Side-chain replacements in a nanobody directed at ribosomal protein bL21

The target was the bacterial large ribosomal subunit protein bL21.

Target sequence: MSKEYAVINAGSKQYVVSQGDILRIETVGKEKGEEITFTPIAIKNGDLLVTDKEVLKDKSVKGTVVRNGRAKKIVVFKMKRRKDERKKRGHRQNFTEVKITGIA

Starting nanobody, numbered sequentially along the chain: QVKLEESGGGLVQAGRSLRLSCAASEHISSLILMGWFRQAPGKERESVAVITSDGGLTSYADSVKGRFTISRDNAKKTLYLQMNSLKPEDTAVYYCAAWSKRYGYELSWGQGTQVTVSS

Here is the predicted structure of the unmutated complex.
């Protein structure tokens, strides 16, 4: 039994998502509870695989903002030995956590 | 992460053919989705052809239907795009993409291969 999924653009990246997935994307300036709509670049639903832009423009992937936050830096495993100014310059990336509520 | 490496691009005359190859770091039968995308200068990246591993389904952009064929060779861990009857409008960087659930939600991309079709 194949699970429905879609490929979406979110910020500068592409994601494969299904209803119910919770993922972090680049921040989008929306608050918790707000809806986000993505236009898919591909949808698979059962035995149908759709990539035609004219069909896809009438489709949408909906999500709800779960929260906004900052990701942990990818910490250099060498342990910030030179504790220093660089820590406060290594900005953490902001993200928006989104729950995918439907693919229609 | 799935590592992808494209090859086979180049400069060709309109009306001719090219075959692109994409070597994957893992067995392609374990990949949920693979495909070819392209991006021309100043344009958004668009899907060209997509193939699933779970049912062998394929789909093509209207602009390439009848001219391009996506296929795979599981033994060689390679995805192919046969491009026939090339047009100048097909000029773009072509990217291989793949997704396996074990590496999160994000698609994996190759670095791209340039295809230039001259009049």

All structures and effects described here came from computation, and none was measured in the laboratory.

The first mutant of the nanobody, p.Trp99Tyr + p.Glu106Asn, was predicted to bind more weakly than the starting design, which remained the incumbent. Both positions lay in CDR3, where Trp99 had rested against target Val16, and Glu106 had lain along target Lys13 and Tyr15, forming a salt bridge with the lysine. Tyrosine offers a smaller ring and asparagine has no charge, so either could have mattered. The mutant could not be placed reliably on the target.

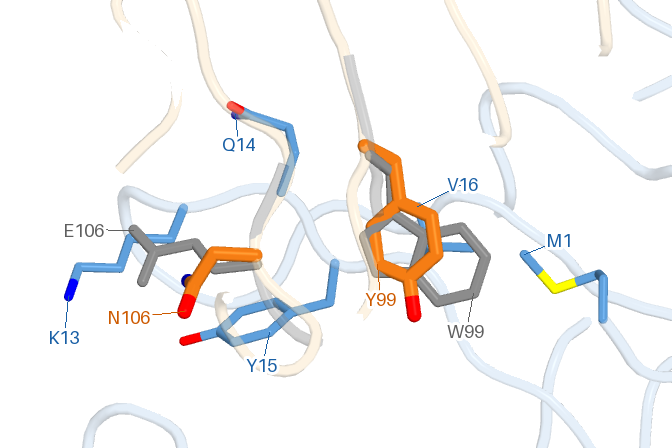
The p.Trp99Tyr + p.Glu106Asn replacements near target Lys13, Tyr15 and Val16, with old side chains in gray, new ones in orange and target residues in blue. Throughout, dashed lines are the polar contacts of just the one model drawn; the text follows the consensus of the predictions, so the two can differ.

In CDR2, p.Leu57Arg + p.Ser59His was predicted to destabilize the complex greatly. Leu57 had contacted target Asp47 and Leu49, while Ser59 had hydrogen-bonded to target Thr51 and to the backbone there and at Leu49. No dependable model of the new complex emerged. Arginine might have paired with the aspartate, but any such benefit was apparently outweighed by the loss of a nonpolar side chain, a small hydroxyl-bearing one, or both.

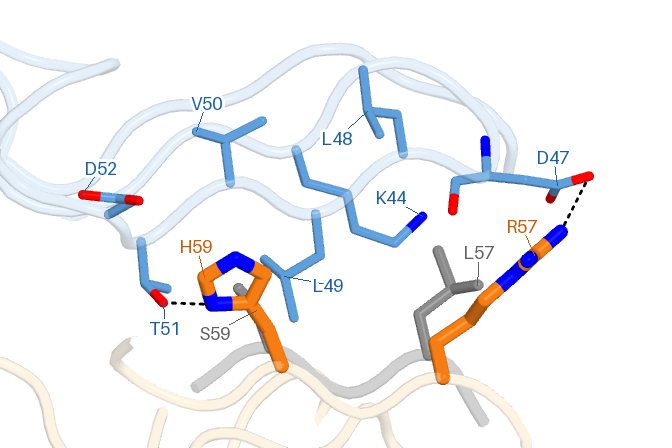
The p.Leu57Arg + p.Ser59His replacements beside target Asp47, Leu49 and Thr51.

Much weaker binding was predicted for p.Leu57Ile + p.Leu107Phe. Leu107, in CDR3, had touched target Gln14 and Val16 and shared a backbone hydrogen bond with Gln14. Both replacements preserved hydrophobicity but altered shape, since isoleucine branches nearer the backbone and phenylalanine is larger and flat. The binding mode became uncertain, which suggested that nonpolar character alone was insufficient at one or both sites.

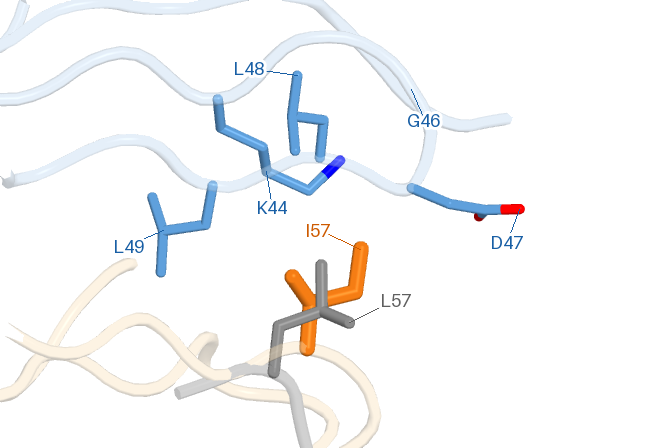
The p.Leu57Ile replacement beside target Asp47 and Leu49.

The mutant p.Leu33Ala + p.Thr58Leu was predicted to bind more weakly. Leu33 in CDR1 had leaned on target Tyr5, whereas Thr58 in CDR2 had only grazed target Leu49. Shortening the leucine may have removed useful nonpolar surface, but without a trustworthy structure the two effects could not be separated.

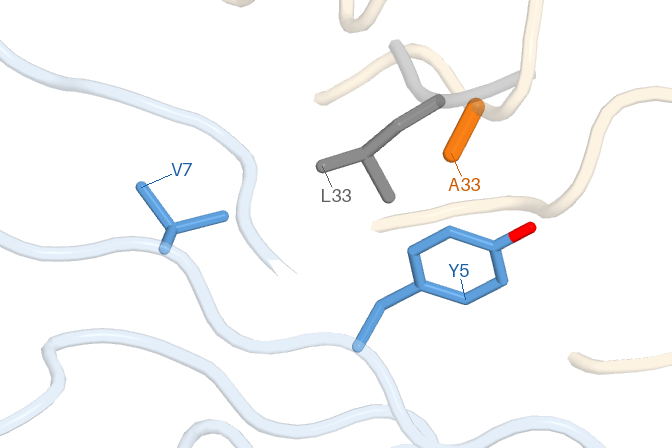
The p.Leu33Ala replacement near target Tyr5 and Val7.

The adjacent replacements p.Glu106Leu + p.Leu107Phe were predicted to destabilize the complex. Leucine could not reproduce the salt bridge to target Lys13, and phenylalanine again added bulk at the position facing target Gln14 and Val16. These were only possible causes, because the mutant's position on the target was unresolved.

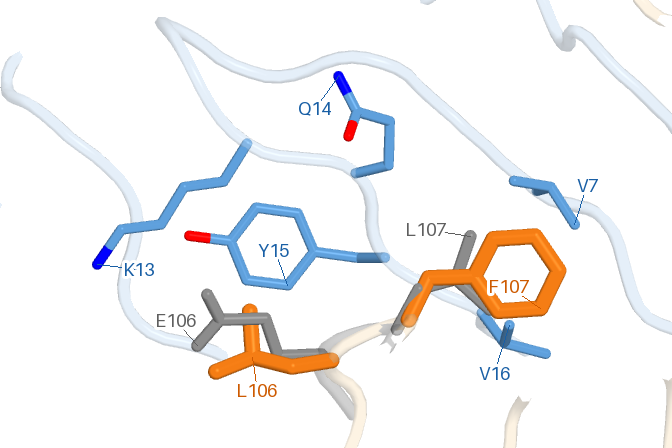
The p.Glu106Leu + p.Leu107Phe replacements along target Lys13, Gln14, Tyr15 and Val16.

With p.Thr52Val + p.Leu107Ala, the nanobody was predicted to bind much more tightly, and this mutant became the incumbent. Val52 in CDR2 kept the contacts of threonine with target Lys44 and Leu49, presenting a methyl group in place of a hydroxyl. Ala107 retained the backbone hydrogen bond to target Gln14 but no longer reached target Val16. Meanwhile, binder Ile32 met that valine, and binder Trp99 gained a contact with target Val7 and a hydrogen bond to the Gln14 backbone. Binder Leu33 left target Tyr5, and binder Tyr105 left target Asp21 and Leu23. The smaller residue at 107 may have let its neighbors settle, and valine may have better suited the nonpolar surface, but neither replacement was tested alone.

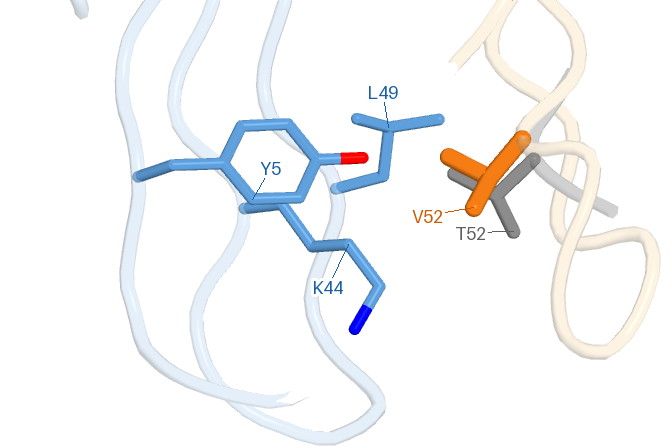
The p.Thr52Val replacement near target Lys44 and Leu49.

Against this incumbent, p.Ser59Ile + p.Tyr105Phe was predicted to destabilize the complex severely. Isoleucine could not supply the side-chain hydrogen bond from Ser59 to target Thr51. Tyr105 in CDR3 had contacted target Val16 through both a backbone hydrogen bond and close packing, which phenylalanine could in principle retain. That made position 59 a plausible culprit, although no reliable complex was available to confirm it.

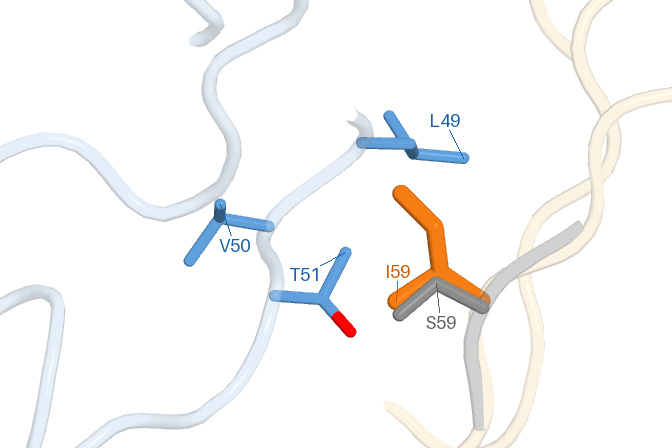
The p.Ser59Ile replacement near target Leu49 and Thr51, with the mutant overlaid on the earlier design's pose.

The combination p.Ser59Arg + p.Ala107Tyr was predicted to bind far more weakly. It put large side chains where small ones had approached the target closely, Ser59 at target Leu49 and Thr51 and Ala107 at target Gln14. Crowding was a reasonable inference, though the new contacts could not be established.

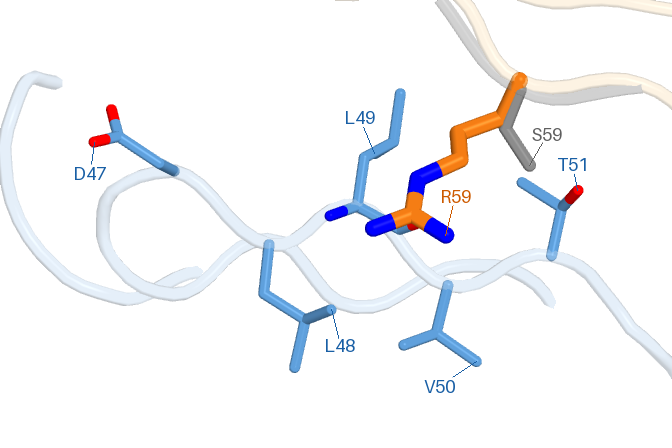
The p.Ser59Arg replacement near target Leu49 and Thr51, superimposed on the earlier design's pose.

A large destabilization was predicted for p.Leu33Ile + p.Tyr105Trp. In the incumbent, Leu33 rested on target Val7, but Ile33 made only glancing contact with that residue and target Val16. Binder Ile32 also lost its hold on Val16. Trp105 preserved the backbone hydrogen bond and packing that tyrosine had at target Val16, so the visible losses lay in CDR1, although the larger ring could have caused them indirectly.

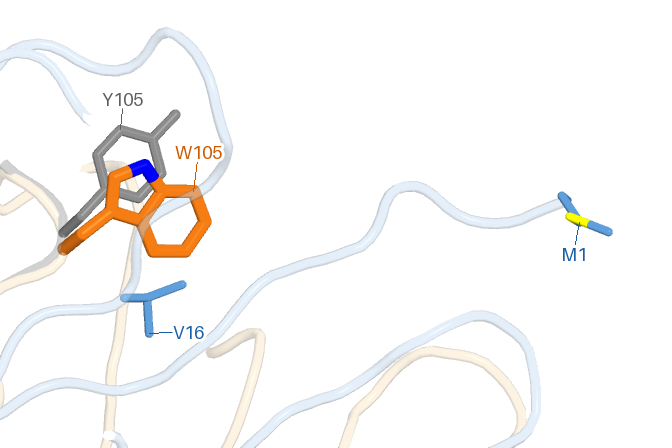
The p.Tyr105Trp replacement near target Met1 and Val16.

The mutant p.Leu33Ala + p.Lys101Phe was expected to bind much more weakly, and its placement was uncertain. Alanine was probably too short to reach target Val7 as Leu33 had. Lys101 in CDR3 had made no persistent contact with the target, so any effect of phenylalanine there could not be read from the contacts.

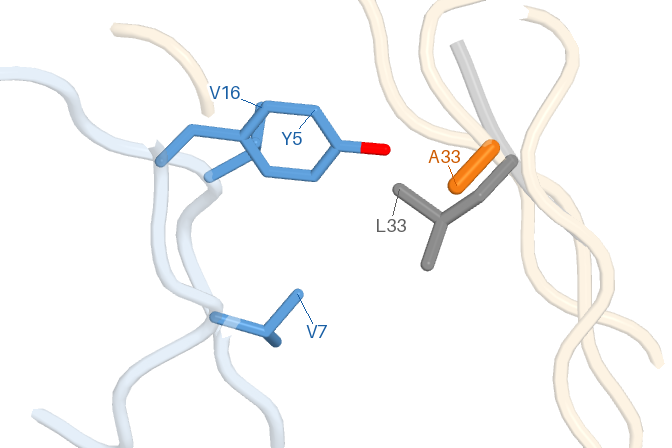
The p.Leu33Ala replacement near target Tyr5, Val7 and Val16.

Introducing p.Ile32Phe + p.Tyr105Phe was predicted to destabilize the complex strongly. Ile32 had bridged target Tyr5 and Val16, and a rigid aromatic ring may have fitted that space poorly. Position 105, also against target Val16, lost only a hydroxyl group. With no well-defined complex, the cost could not be assigned to either replacement.

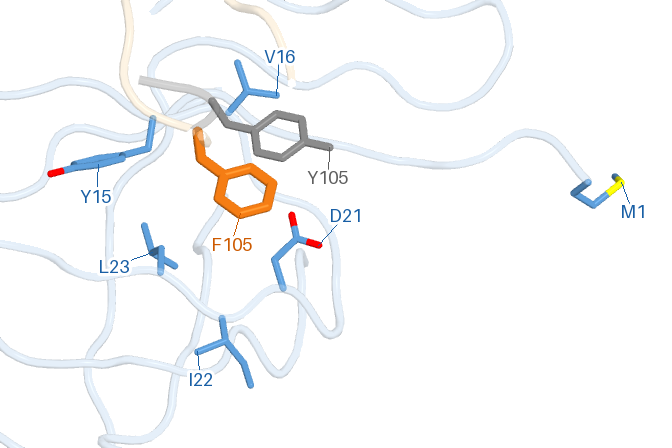
The p.Tyr105Phe replacement near target Tyr15, Val16 and Asp21.

The single replacement p.Glu106Pro was predicted to stabilize the complex and was carried forward into a new incumbent. Proline stayed against target Lys13 and Tyr15 but gave up the salt bridge. Binder Tyr105 lost its hydrogen bond and packing with target Val16, and binder Ala107 kept only its backbone bond to target Gln14. In exchange, binder Tyr103 came against target Asp21 and hydrogen-bonded to the backbone of target Ile22. Proline restricts backbone rotation and may have favored this rearranged CDR3. The salt bridge, at any rate, was dispensable in the model.

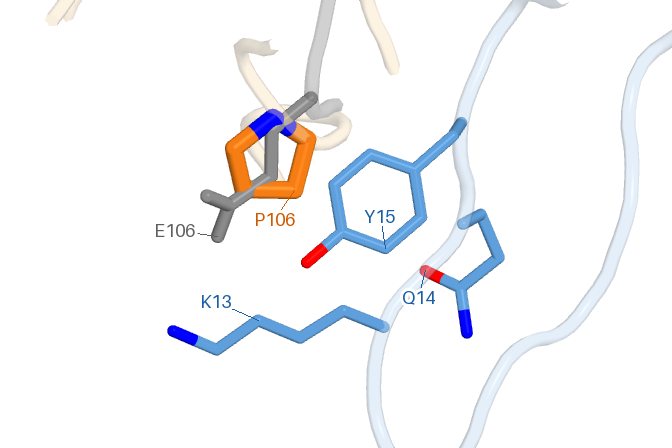
The p.Glu106Pro replacement beside target Lys13, Gln14 and Tyr15.

Relative to the proline-containing incumbent, p.Trp99Tyr + p.Ala107Gly was predicted to bind far more weakly. Trp99 had spanned target Val7, Gln14, Tyr15 and Val16 while hydrogen-bonding to the Gln14 backbone. Tyr99 lost that bond and the Tyr15 contact. Gly107 kept its own backbone bond to target Gln14, so the observable damage was at position 99, though the flexibility of glycine may have added to it.

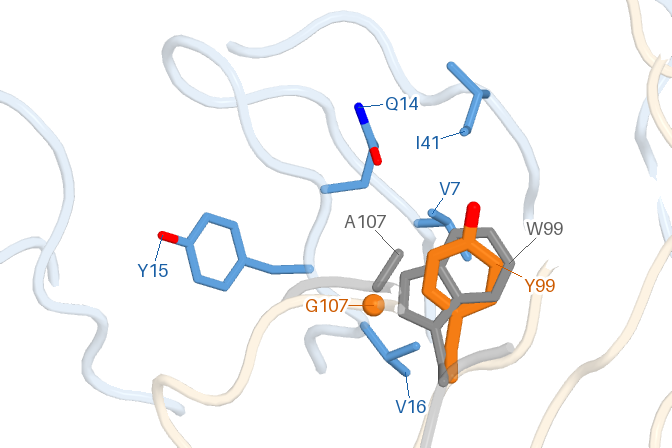
The p.Trp99Tyr + p.Ala107Gly replacements near target Val7, Gln14, Tyr15 and Val16.

For p.Val50Pro + p.Pro106Ser, the prediction was a marked destabilization of the complex. Binder Val50, at the start of CDR2, had touched target Thr51. Proline there would remove a backbone NH and could distort the nanobody's strand, while serine at 106 would release the constraint beside target Lys13 and Tyr15. Neither idea could be checked, as the mutant adopted no convincing binding mode.

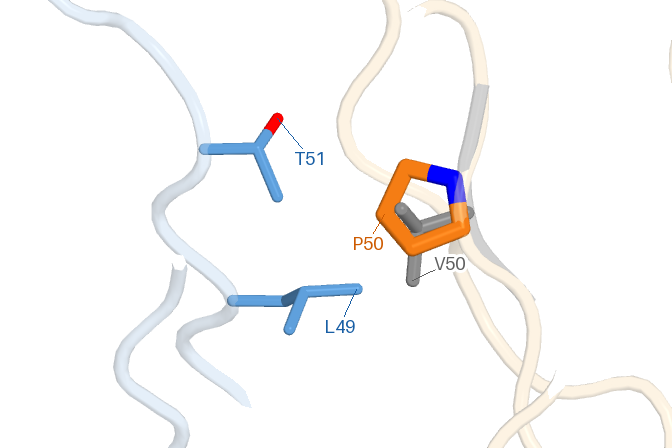
The p.Val50Pro replacement near target Leu49 and Thr51, with the mutant placed on the earlier design's pose.

On its own, p.Trp99Phe was predicted to bind more weakly. Phenylalanine still covered target Val7 and Val16 but lost target Gln14 and Tyr15, including the hydrogen bond to the Gln14 backbone. A renewed contact between binder Ala107 and target Gln14 did not compensate. Together with the tyrosine mutants, this suggested that the site used both the breadth of the indole ring and its NH donor.

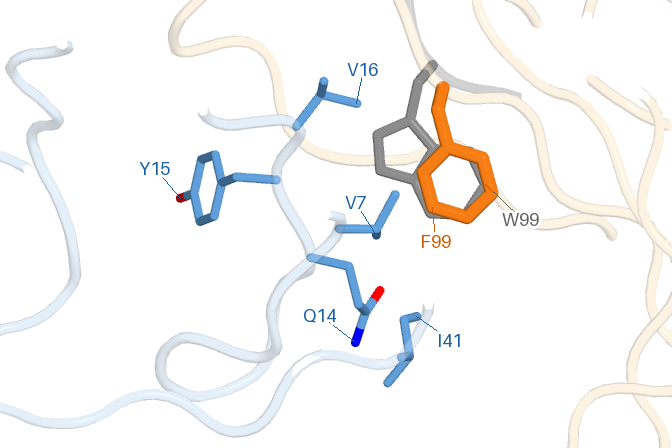
The p.Trp99Phe replacement near target Val7, Gln14, Tyr15 and Val16.

The pair p.Leu57Phe + p.Ala107Ser was predicted to bind much more weakly and gave no reliable structure. An aromatic ring may have fitted target Asp47 and Leu49 less well than leucine did. Serine could still have formed the backbone bond to target Gln14, but it added a polar group that might have lacked a partner.

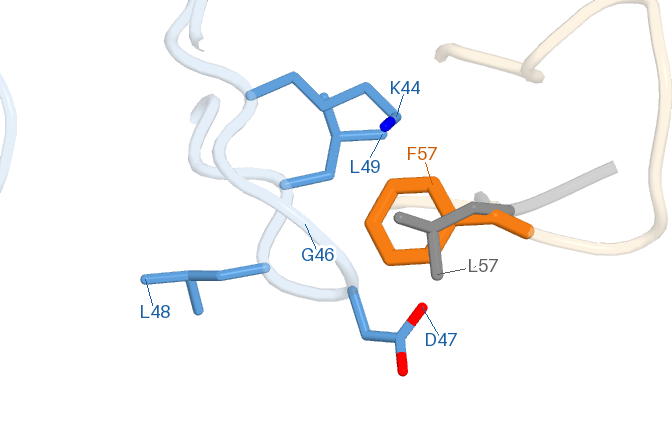
The p.Leu57Phe replacement near target Asp47 and Leu49, overlaid on the earlier design's pose.

Made alone, p.Pro106Leu was predicted to destabilize the complex substantially. The position of the mutant on the target became uncertain, even though leucine could offer ample nonpolar surface to target Lys13 and Tyr15. As asparagine and serine had also appeared only in weaker-scoring mutants, the advantage of proline seemed to lie in its compact, constrained ring.

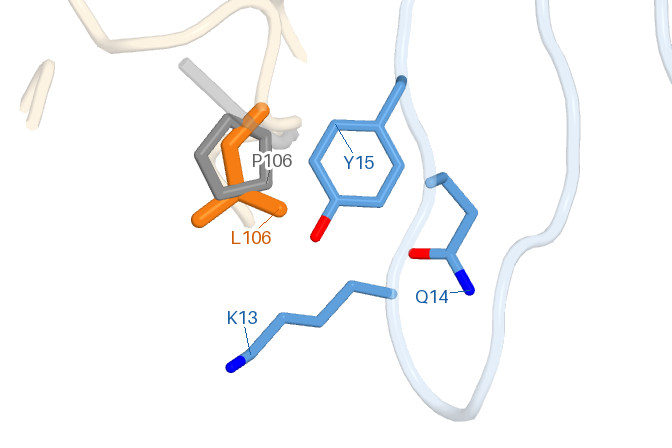
The p.Pro106Leu replacement beside target Lys13, Gln14 and Tyr15.

The mutant p.Gly55Asp + p.Tyr105Glu was predicted to bind more tightly and became the incumbent. Gly55 in CDR2 had made no lasting contact, whereas Asp55 formed a salt bridge with target Lys44. Binder Val50 also gained a contact with target Leu49. Position 105 only brushed target Tyr15, whether as tyrosine or glutamate. The new charge pair was the likelier explanation, but a contribution from the glutamate could not be excluded.

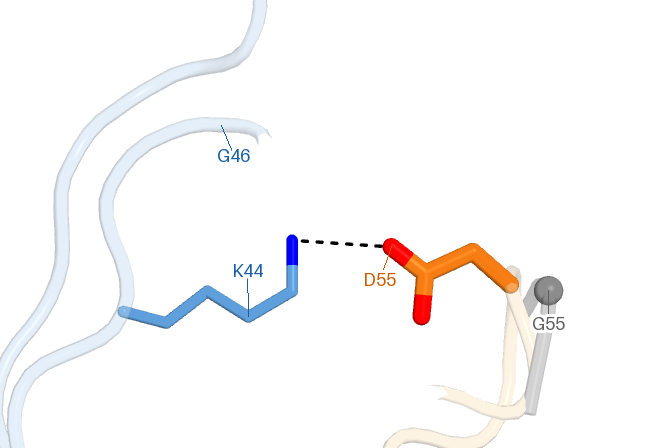
The p.Gly55Asp replacement near target Lys44 and Gly46.

Far weaker binding was predicted for p.Asp55Tyr + p.Gly104Asn. Tyr55 gave up the salt bridge and merely skimmed target Ser2 and Lys44. In CDR3, Gly104 had lightly touched target Tyr15, and asparagine added only faint contacts with target Ile22, Leu23 and Arg24, while binder Tyr103 lost its packing against target Asp21. Loss of the charge pair and disturbance of the loop could both have contributed.

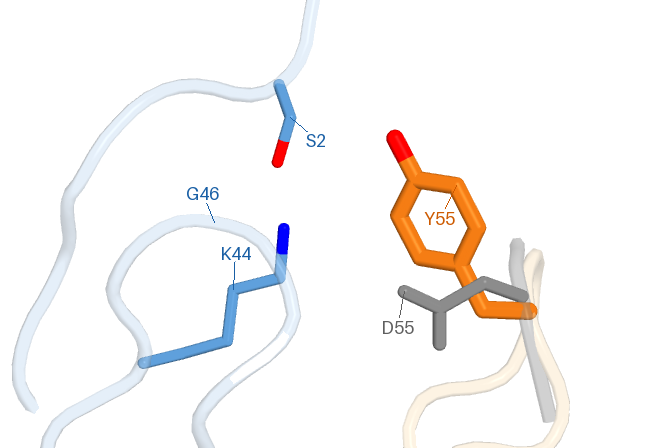
The p.Asp55Tyr replacement near target Ser2, Lys44 and Gly46.

The best design overall thus carried p.Thr52Val + p.Gly55Asp + p.Tyr105Glu + p.Glu106Pro + p.Leu107Ala. It was predicted to bind much more tightly than the starting nanobody, and its interface was modelled with confidence.

Final sequence: QVKLEESGGGLVQAGRSLRLSCAASEHISSLILMGWFRQAPGKERESVAVIVSDDGLTSYADSVKGRFTISRDNAKKTLYLQMNSLKPEDTAVYYCAAWSKRYGEPASWGQGTQVTVSS

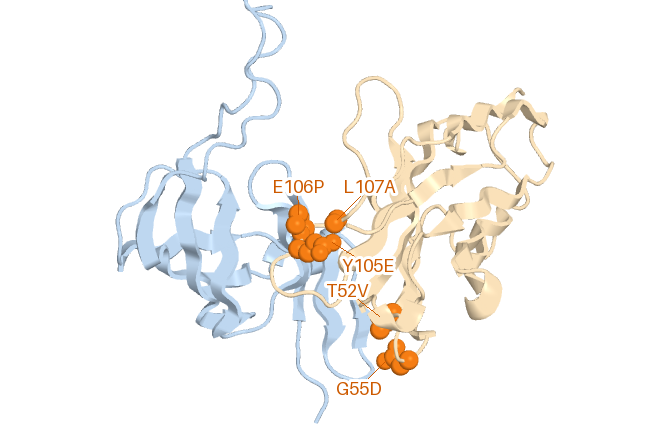
The final complex, with the target in pale blue, the nanobody in pale orange and the side chains that differ from the starting design as orange spheres.

The predictions favored a binder that engaged two main regions of bL21. At the target strand from Lys13 to Val16, they favored tryptophan at binder position 99, which also covered target Val7, proline at 106, and a small residue, alanine, at 107 with its backbone bonded to target Gln14. Framework Trp109 also hydrogen-bonded to that glutamine, Ile32 joined target Tyr5 and Val16, and Tyr103 reached target Asp21 and Ile22. At the target segment from Lys44 to Thr51, the favored arrangement was aliphatic Val50, Val52 and Leu57 around target Leu49, a small hydroxyl side chain at 59 for target Thr51, and an acidic residue at 55 for target Lys44. Binder Asp62 remained close to the like-charged target Asp52, a possible repulsion that was never tested.

The predictions disfavored smaller aromatic rings at binder position 99 and leucine in place of Pro106. They also disfavored mutants with bulky residues at 32, 59 or 107 and those that replaced Leu33 or Leu57, although that evidence came from paired replacements and was less certain. In these models, close fit and well-placed hydrogen bonds appeared to count for more than added side-chain size.